The target is a PadR-family transcriptional regulator from Actinomycetes, and the sequence used here may be only one domain of it. Proteins of this family typically bind DNA and control when genes are switched on. The binder is a 69-residue minibinder built mainly from helices.

Target sequence: MDERITQLRKGALELAVLALLHQAPRYGGKVVEDLTAGGLDVSTGTIYPVLTRLKKAELVQTHWEESPAGPPRKFYTLTDAGQEELRALASAWRSLSGTIEELLTPLEASRR

Starting binder sequence: SPEVREVVERMRRLYREYKEAEPNVSGEEREELIESVLLQVLDERADRGKPPLTPEEEEEAKREIAEEL

A model of the two together, with the target as the first chain:
Amino acid sequence: MDERITQLRKGALELAVLALLHQAPRYGGKVVEDLTAGGLDVSTGTIYPVLTRLKKAELVQTHWEESPAGPPRKFYTLTDAGQEELRALASAWRSLSGTIEELLTPLEASRR
Amino acid sequence: SPEVREVVERMRRLYREYKEAEPNVSGEEREELIESVLLQVLDERADRGKPPLTPEEEEEAKREIAEEL
Repeated sequence: MDERITQLRKGALELAVLALLHQAPRYGGKVVEDLTAGGLDVSTGTIYPVLTRLKKAELVQTHWEESPAGPPRKFYTLTDAGQEELRALASAWRSLSGTIEELLTPLEASRR
Repeated sequence: SPEVREVVERMRRLYREYKEAEPNVSGEEREELIESVLLQVLDERADRGKPPLTPEEEEEAKREIAEEL
């Protein structure tokens, strides 16, 4: 895996996980699957620690829910605090990414 | 309990893999990593059609692996 992408991704992973859980409750393996399908190429060893940190910070909570394919799984949902944190992180991300895109404009203007 | 013992063995392997993959880049606590591997093993069990652990069994598994570390 590209080391540069790994370093950039660490600052965004909590935001990405919270955003997925805002869309719908998910079990941990599904979070890994959906982030990978979206292009973040994450592993279980990266995502489960993120989920644990979010749970300890009370930004997410868990409940058991039946799966169509088998026995119950532990699903994650956002708490009220998690929704507030998601909004704050999304706002910070938009500000940061906008600034970075402005700084990168000269690079794209470079020829060759 | 045989189910708890099986879970602890799987958790131990995953714990080692997690430590090798990110050997102290951010300095995570032992308890956080133990919880993370438990959560993954529970999903693996569901993938194989195995029943969930009770809350008491989950705490027993976390306690047993912590004692081995």

The site on the target combines helix, strand and loop. Its helical part runs from Gly28 and Gly29 through Thr44, Gly45, Thr46, Tyr48 and Pro49 to Thr52, Arg53, Lys55 and Lys56. Strands add Trp64, Arg73, Lys74 and Tyr76, and loops add Tyr27, Ser43, Pro71 and Pro72. The surface is therefore rich in positive charge, with aromatic and proline patches between the basic residues. The binder meets it mostly with its second helix. Both the structures and the effects on binding described below are computed estimates, and no experiment has tested them.

## Round 1: positions 40 and 47

The substitutions are Q40E + D47E. Together they score below the parent sequence, which stays in place. Both positions lie on the binder's helix 2. Gln40 hydrogen-bonds to the target's Thr44 and rests against Thr44 and Tyr48, and Glu40 keeps all of that. Asp47 pairs with the target's Arg73, and Glu47 does too, with added packing. The one listed loss is elsewhere, where the binder's Tyr18 no longer touches Pro49. These contacts hardly account for the drop.

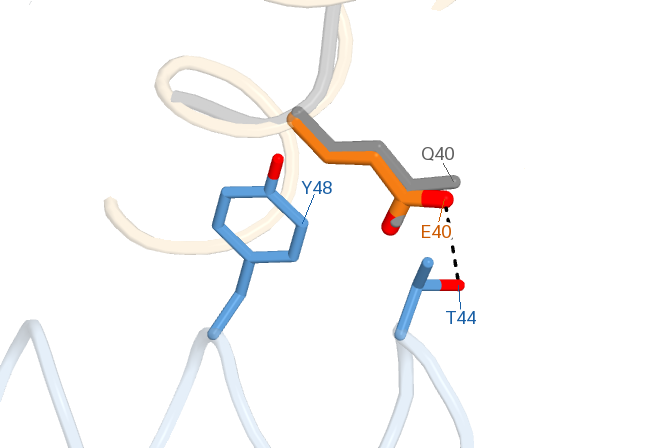
Close-up of Q40E beside the target's Thr44 and Tyr48, with the old side chain gray, the new one orange and the target's residues blue. These views use one predicted model apiece and draw its polar contacts as dashes; the text counts only contacts that most of the models share.

## Round 2: positions 18, 36, 39 and 40

This round combines Y18W + S36I + L39D + Q40E. The set is far less likely to bind, by the model, and the parent sequence is kept. In the parent, Tyr18 on helix 1 reaches the target's Thr44, Gly45 and Pro49, Ser36 hydrogen-bonds to Thr52, and Leu39 lies against Tyr48. The variant has no reliable modeled placement, so its own contacts cannot be read. One possible factor is that isoleucine at 36 cannot replace serine's hydrogen bond, but four simultaneous substitutions leave the cause open.

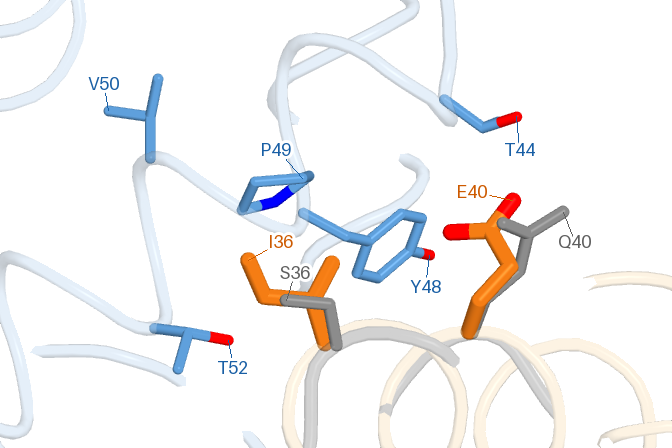
Close-up of S36I and Q40E, laid onto the earlier design's pose, with the target's Thr44, Tyr48, Pro49, Val50 and Thr52.

## Round 3: positions 32 and 39

The pair is E32Y + L39D. It comes out ahead in the prediction, and both substitutions carry forward into a new parent sequence. On helix 2, Tyr32 still covers the target's Thr52 and Arg53 and now reaches Lys56. Asp39 keeps Leu39's contact with Tyr48 and adds salt bridges to Lys55 and Lys74 and a hydrogen bond to Tyr76. The likely reason is charge: an acid among lysines can form pairs that leucine cannot. The round alone does not divide the credit.

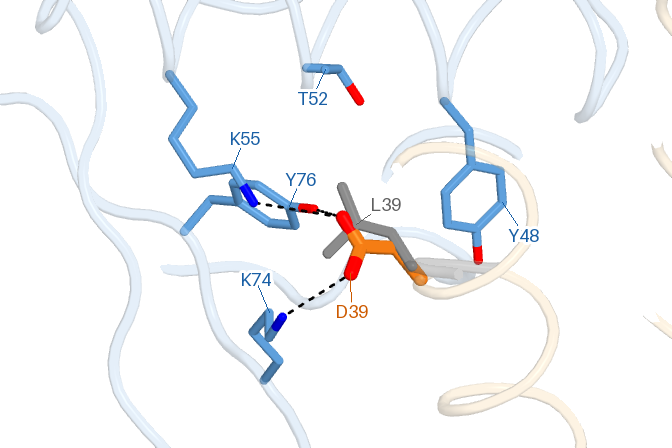
Close-up of L39D with the target's Tyr48, Thr52, Lys55, Lys74 and Tyr76.

## Round 4: positions 32, 39, 40 and 52

Here the substitutions are Y32H + D39S + Q40D + P52L. The predicted loss is large, and the parent sequence remains. Asp39 had been pairing with the target's Lys55 and Lys74, while Pro52, in the loop after helix 2, sat against Trp64 and Pro72. Once more the model finds no dependable placement. Serine carries no charge to offer the lysines, which may contribute, though the other three substitutions could matter as much.

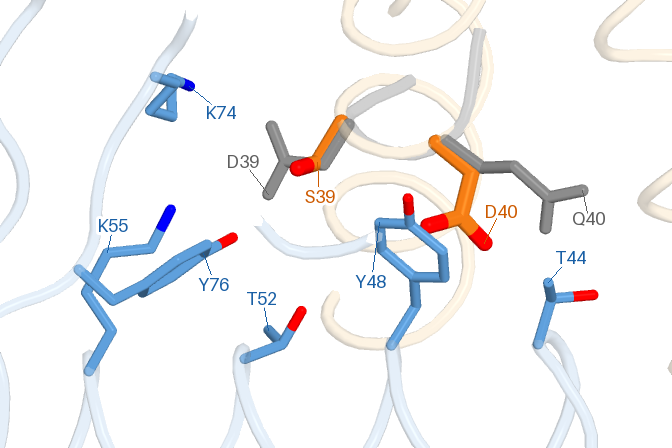
Close-up of Q40D and D39S, laid onto the earlier design's pose, with the target's Thr44, Tyr48, Thr52, Lys55, Lys74 and Tyr76.

## Round 5: positions 32 and 57

The round tests Y32E + E57Q. The prediction is essentially level with the parent sequence, which is retained. Glu32 gives up the tyrosine's contact with the target's Arg53 but keeps Thr52 and Lys56, adding a salt bridge to Lys56. The binder's Glu35 loses its own salt bridge to that same lysine. Position 57, on helix 3, has no steady contact in either form. One charge pair seems to stand in for another.

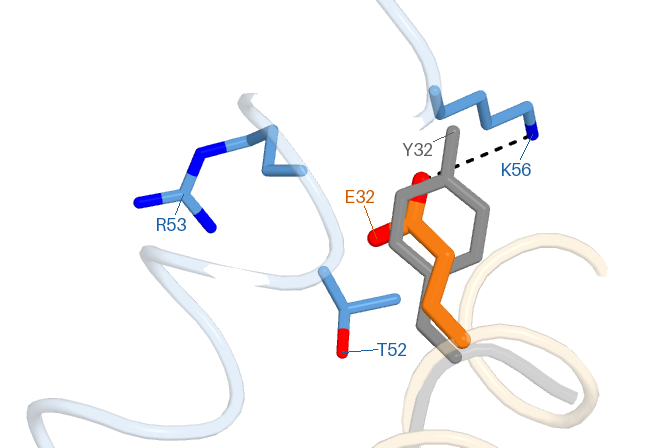
Close-up of Y32E with the target's Thr52, Arg53 and Lys56.

## Round 6: positions 14, 36, 40 and 47

Four substitutions arrive together: L14Y + S36A + Q40E + D47E. The variant scores far below the parent sequence, so none is kept. Ala36 still rests on the target's Tyr48 and Pro49 but loses serine's hydrogen bond to Thr52. Glu40 and Glu47 preserve their predecessors' main contacts, and position 14 touches nothing steadily. Elsewhere, the binder's Tyr32 loses Lys56 and its Asp43 loses the salt bridge to Arg73. Alanine's lack of a hydroxyl may be part of the problem.

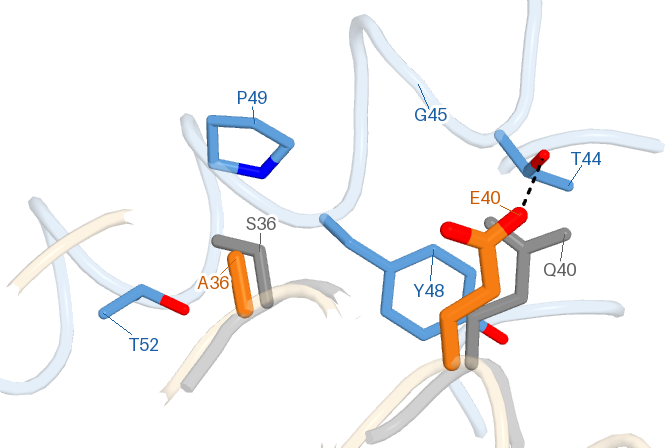
Close-up of S36A and Q40E with the target's Thr44, Gly45, Tyr48, Pro49 and Thr52.

## Round 7: positions 32 and 42

The substitutions are Y32E + L42E. Predicted binding is practically unchanged, and the parent sequence stands. Glu32 again pairs with the target's Lys56 while giving up Arg53. Glu42 still lies against Trp64, as Leu42 did. Nearby, the binder's Glu22 gains a hydrogen bond to Thr46, and Asp43 loses one to the backbone of Gly28. These small exchanges are consistent with a level result.

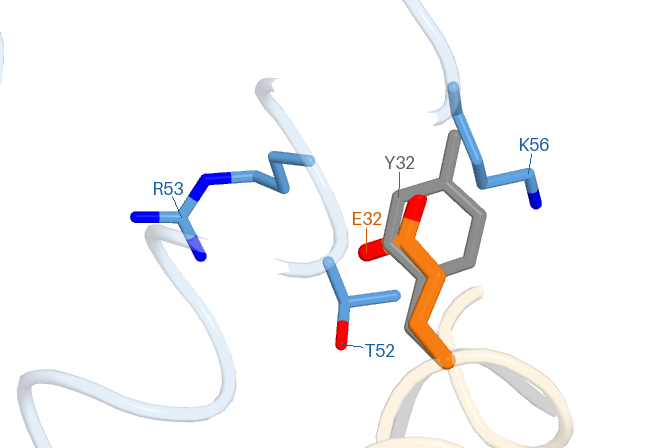
Close-up of Y32E with the target's Thr52, Arg53 and Lys56.

## Round 8: positions 21 and 42

This round pairs A21I + L42E. It is less likely to bind, by the model, than the parent sequence, which continues unchanged. Ile21, near the end of helix 1, makes no steady contact, just like the alanine before it. Glu42 keeps its place against the target's Trp64. The contacts therefore offer no clear explanation for the fall.

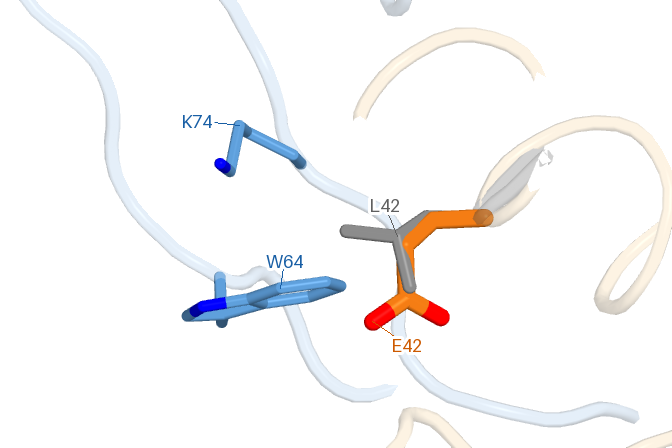
Close-up of L42E with the target's Trp64 and Lys74.

## Round 9: positions 46 and 47

Two neighbors on helix 2 change at once: A46G + D47G. The pair falls far behind in the prediction, and the parent sequence is kept. Ala46 had packed against the target's Arg73, and Asp47 had formed a salt bridge to it. Both glycines leave only faint contact there. A new hydrogen bond from the backbone of the binder's Asp43 to Arg73 is no apparent compensation. Glycine has no side chain with which to pack or pair, which probably explains much of the loss.

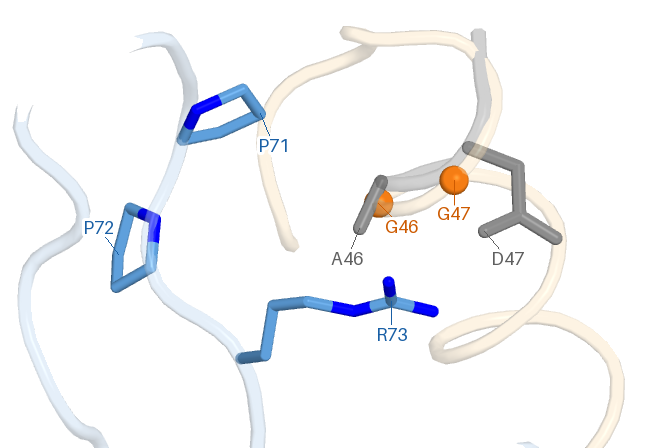
Close-up of A46G and D47G with the target's Pro71, Pro72 and Arg73.

## Round 10: positions 35, 42, 46 and 50

The set is E35R + L42M + A46N + K50M. It is expected to reduce affinity greatly, and the parent sequence survives. Glu35 had paired with the target's Lys56, whereas Arg35 only grazes Thr52. Met42 loses leucine's steady contact with Trp64. Asn46, by contrast, gains hydrogen bonds to Arg73 and to the backbone of Pro71 and Pro72, evidently without rescuing the variant. Putting a positive arginine near lysines is a plausible cost.

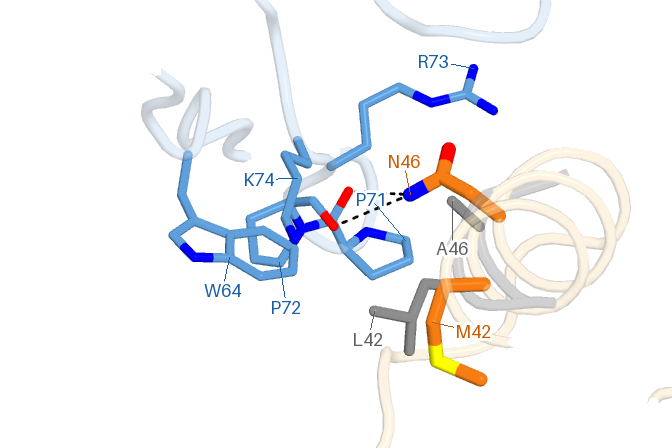
Close-up of A46N and L42M with the target's Trp64, Pro71, Pro72, Arg73 and Lys74.

## Round 11: positions 18, 39, 47 and 49

This combination is Y18A + D39E + D47R + G49S. It scores far below the parent sequence, which is not replaced. Tyr18 had covered the target's Thr44, Gly45 and Pro49, and Asp47 had paired with Arg73. The variant's placement is too uncertain to show what each new residue does. Arginine at 47 would bring positive charge toward positive charge, a likely handicap, but the effect of D39E cannot be separated out.

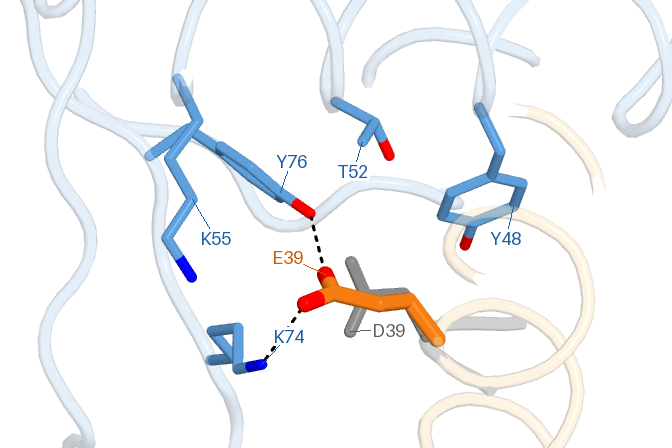
Close-up of D39E with the target's Tyr48, Thr52, Lys55, Lys74 and Tyr76.

## Round 12: positions 32 and 46

The substitutions are Y32Q + A46F. The model predicts a loss, and the parent sequence holds. Gln32 retains only the target's Lys56, giving up Thr52 and Arg53. Phe46 does the reverse, reaching Pro71 and Pro72 as well as Arg73. Meanwhile the binder's Ser36 loses its hydrogen bond to Thr52. The larger phenylalanine may gain its contacts at the expense of others, though Y32Q could be responsible too.

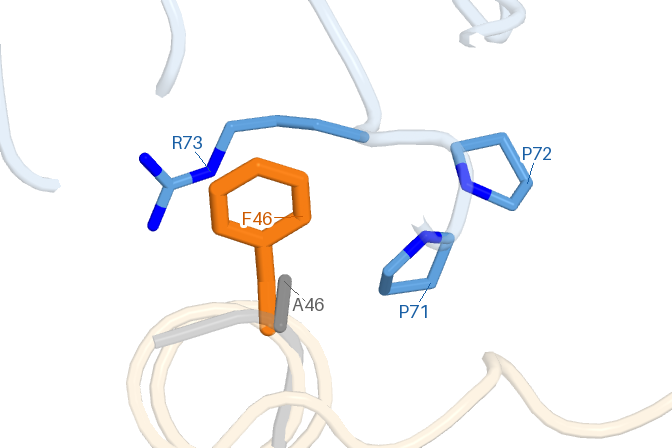
Close-up of A46F with the target's Pro71, Pro72 and Arg73.

## Round 13: positions 35 and 36

Here the changes are E35D + S36Y. The predicted drop is severe, so the parent sequence stays. Glu35 had formed a salt bridge to the target's Lys56. Ser36 had nestled against Tyr48 and Pro49 and hydrogen-bonded to Thr52. No trustworthy arrangement emerges for the variant. Tyrosine is much bulkier than serine and may not fit there, but the shorter acid at 35 is also a candidate.

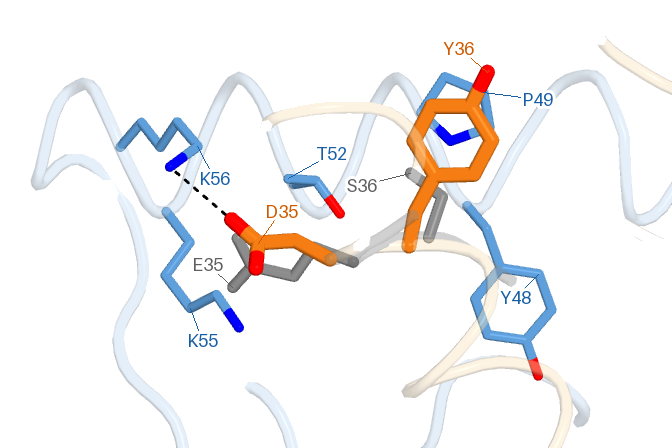
Close-up of S36Y and E35D with the target's Tyr48, Pro49, Thr52, Lys55 and Lys56.

## Round 14: positions 39 and 43

The pair is D39A + D43E. It is far less likely to bind, by the model, and neither substitution is kept. Ala39 still touches the target's Tyr48 but loses the salt bridges to Lys55 and Lys74 and the hydrogen bond to Tyr76. Glu43 keeps its salt bridge to Arg73 and its hydrogen bonds to Tyr48 and the backbone of Gly29, while exchanging packing on Tyr48 for Tyr27 and Gly28. The missing charge at 39 is the more visible deficit.

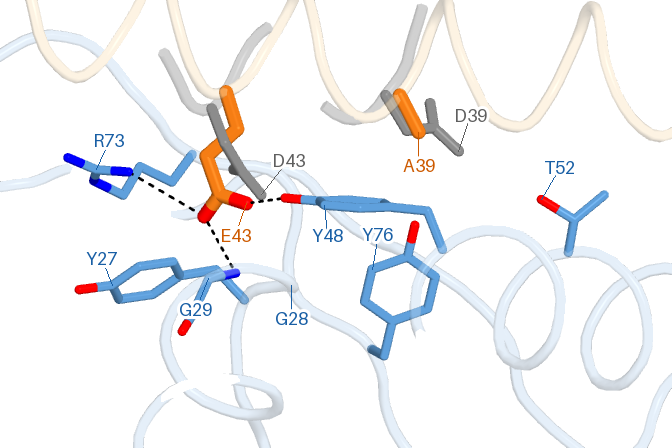
Close-up of D43E and D39A with the target's Tyr27, Gly28, Gly29, Tyr48, Thr52, Arg73 and Tyr76.

## Round 15: positions 21, 22, 58 and 65

Four substitutions enter together: A21I + E22Q + E58M + I65L. The set scores above the parent sequence, and all four carry forward as the new parent. Ile21 now packs against the target's Gly45. On helix 3, Met58 settles against Trp64, which Glu58 had only grazed. Positions 22 and 65 have no steady contact before or after. A nonpolar methionine probably suits tryptophan better than a charged glutamate, but the gain belongs to the set.

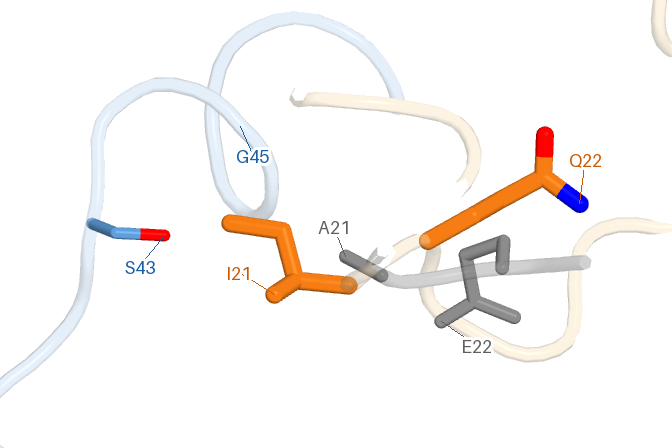
Close-up of A21I and E22Q with the target's Ser43 and Gly45.

## Round 16: positions 18, 23, 35 and 40

The substitutions are Y18K + P23V + E35R + Q40H. They come out far behind in the prediction, and the parent sequence remains. Tyr18 had spread over the target's Thr44, Gly45, Tyr48 and Pro49, but Lys18 keeps only Gly45. His40 maintains the glutamine's contacts, and position 23 has none. Elsewhere, the binder's Leu33 loses Pro49 and its Ser36 loses the hydrogen bond to Thr52. Losing tyrosine's broad aromatic surface is one likely contributor.

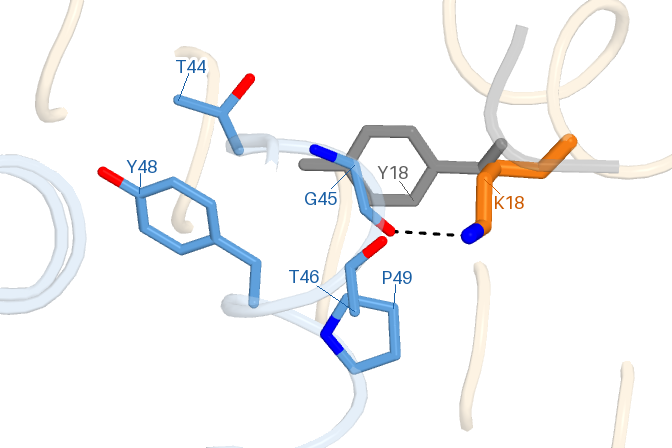
Close-up of Y18K with the target's Thr44, Gly45, Thr46, Tyr48 and Pro49.

## Round 17: positions 25, 39, 40 and 52

This set is V25D + D39L + Q40F + P52W. It is expected to reduce affinity sharply, leaving the parent sequence unchanged. Leu39 holds onto the target's Tyr48 but loses the salt bridge to Lys74 and the hydrogen bond to Tyr76. Phe40 loses the hydrogen bond to Thr44. Trp52 exchanges Pro72 for Lys74 while keeping Trp64. The whole binder also shifts on the target. Replacing polar groups with greasy ones seems to forfeit specific pairings.

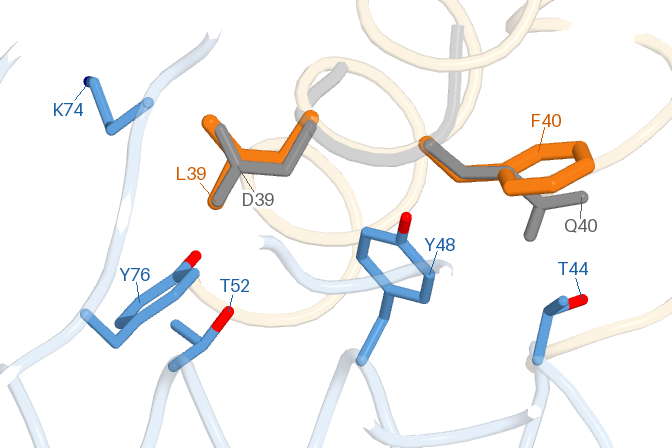
Close-up of D39L and Q40F with the target's Thr44, Tyr48, Thr52, Lys74 and Tyr76.

## Round 18: positions 36, 42, 49 and 50

The round brings S36T + L42M + G49K + K50Q. It scores below the parent sequence, which is retained. Thr36 reproduces all of serine's contacts, and Met42 still meets the target's Trp64. Lys49 even gains a hydrogen bond to the backbone of Ala69. The losses lie elsewhere: the binder's Tyr18 gives up Thr44 and Tyr48, and its Leu33 gives up Pro49. Why they occur is not evident from the substituted positions.

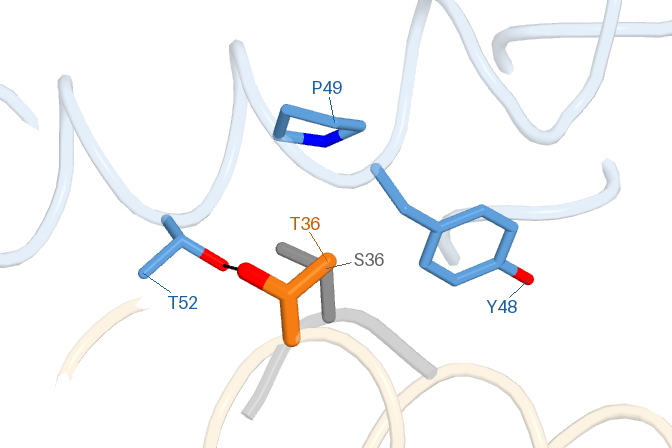
Close-up of S36T with the target's Tyr48, Pro49 and Thr52.

## Round 19: positions 42 and 52

The substitutions are L42F + P52D. The predicted loss is large, and the parent sequence stands. Phe42 still packs against the target's Trp64. Asp52 keeps Pro72 but leaves Trp64, and the binder's Met58 loses Trp64 as well. A charged aspartate is a poor match for that nonpolar surface, which may explain part of the fall.

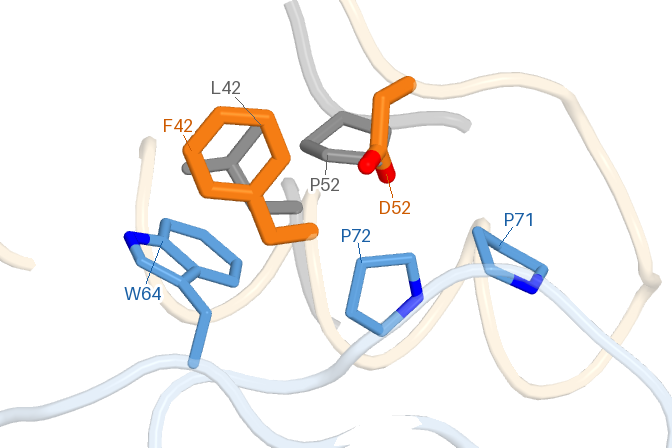
Close-up of P52D and L42F with the target's Trp64, Pro71 and Pro72.

## The final design

The overall best is the parent sequence established in round 15. It carries E32Y + L39D + A21I + E22Q + E58M + I65L and is predicted to bind far better than the starting design.

Final binder sequence: SPEVREVVERMRRLYREYKEIQPNVSGEEREYLIESVLDQVLDERADRGKPPLTPEEMEEAKRELAEEL

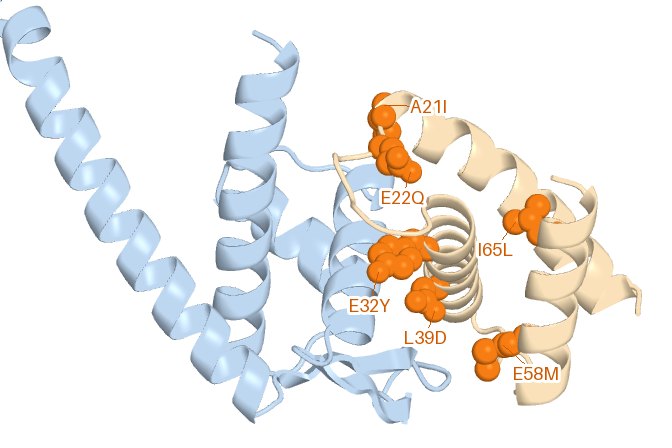
The whole final complex, with the target pale blue, the binder pale orange and the side chains that differ from the start shown as orange spheres.

## What this target wants from a binder

The predictions favor acids on helix 2 facing the target's basic residues. Aspartate at 39 is the best supported, since it arrives in a gain, and every later round that replaces it falls far behind, though always in company. Aspartates at 43 and 47 serve Arg73. Glutamate keeps that salt bridge at both positions, yet no round using it there improves. At 35, the predictions favor keeping glutamate, and arginine looks especially unwise.

Around Thr44, Tyr48 and Thr52, the favored residues are Tyr18 for aromatic cover, Gln40 for its hydrogen bond, and a small, hydroxyl-bearing Ser36. Threonine at 36 preserves the contacts, but its round still loses. Position 32 is more forgiving: tyrosine and glutamate come out level in two paired rounds, which suggests that L39D supplies most of the first gain.

Trp64 calls for mostly nonpolar company from Leu42, Pro52 and Met58. Position 42 is less clear, because glutamate is level in one round and behind in another. At 46, compact alanine remains the safest choice, as larger side chains add contacts without a predicted benefit. The main things to avoid are added positive charge against the basic surface, lost polar pairings in exchange for greasy bulk, and the assumption that more contacts mean better binding.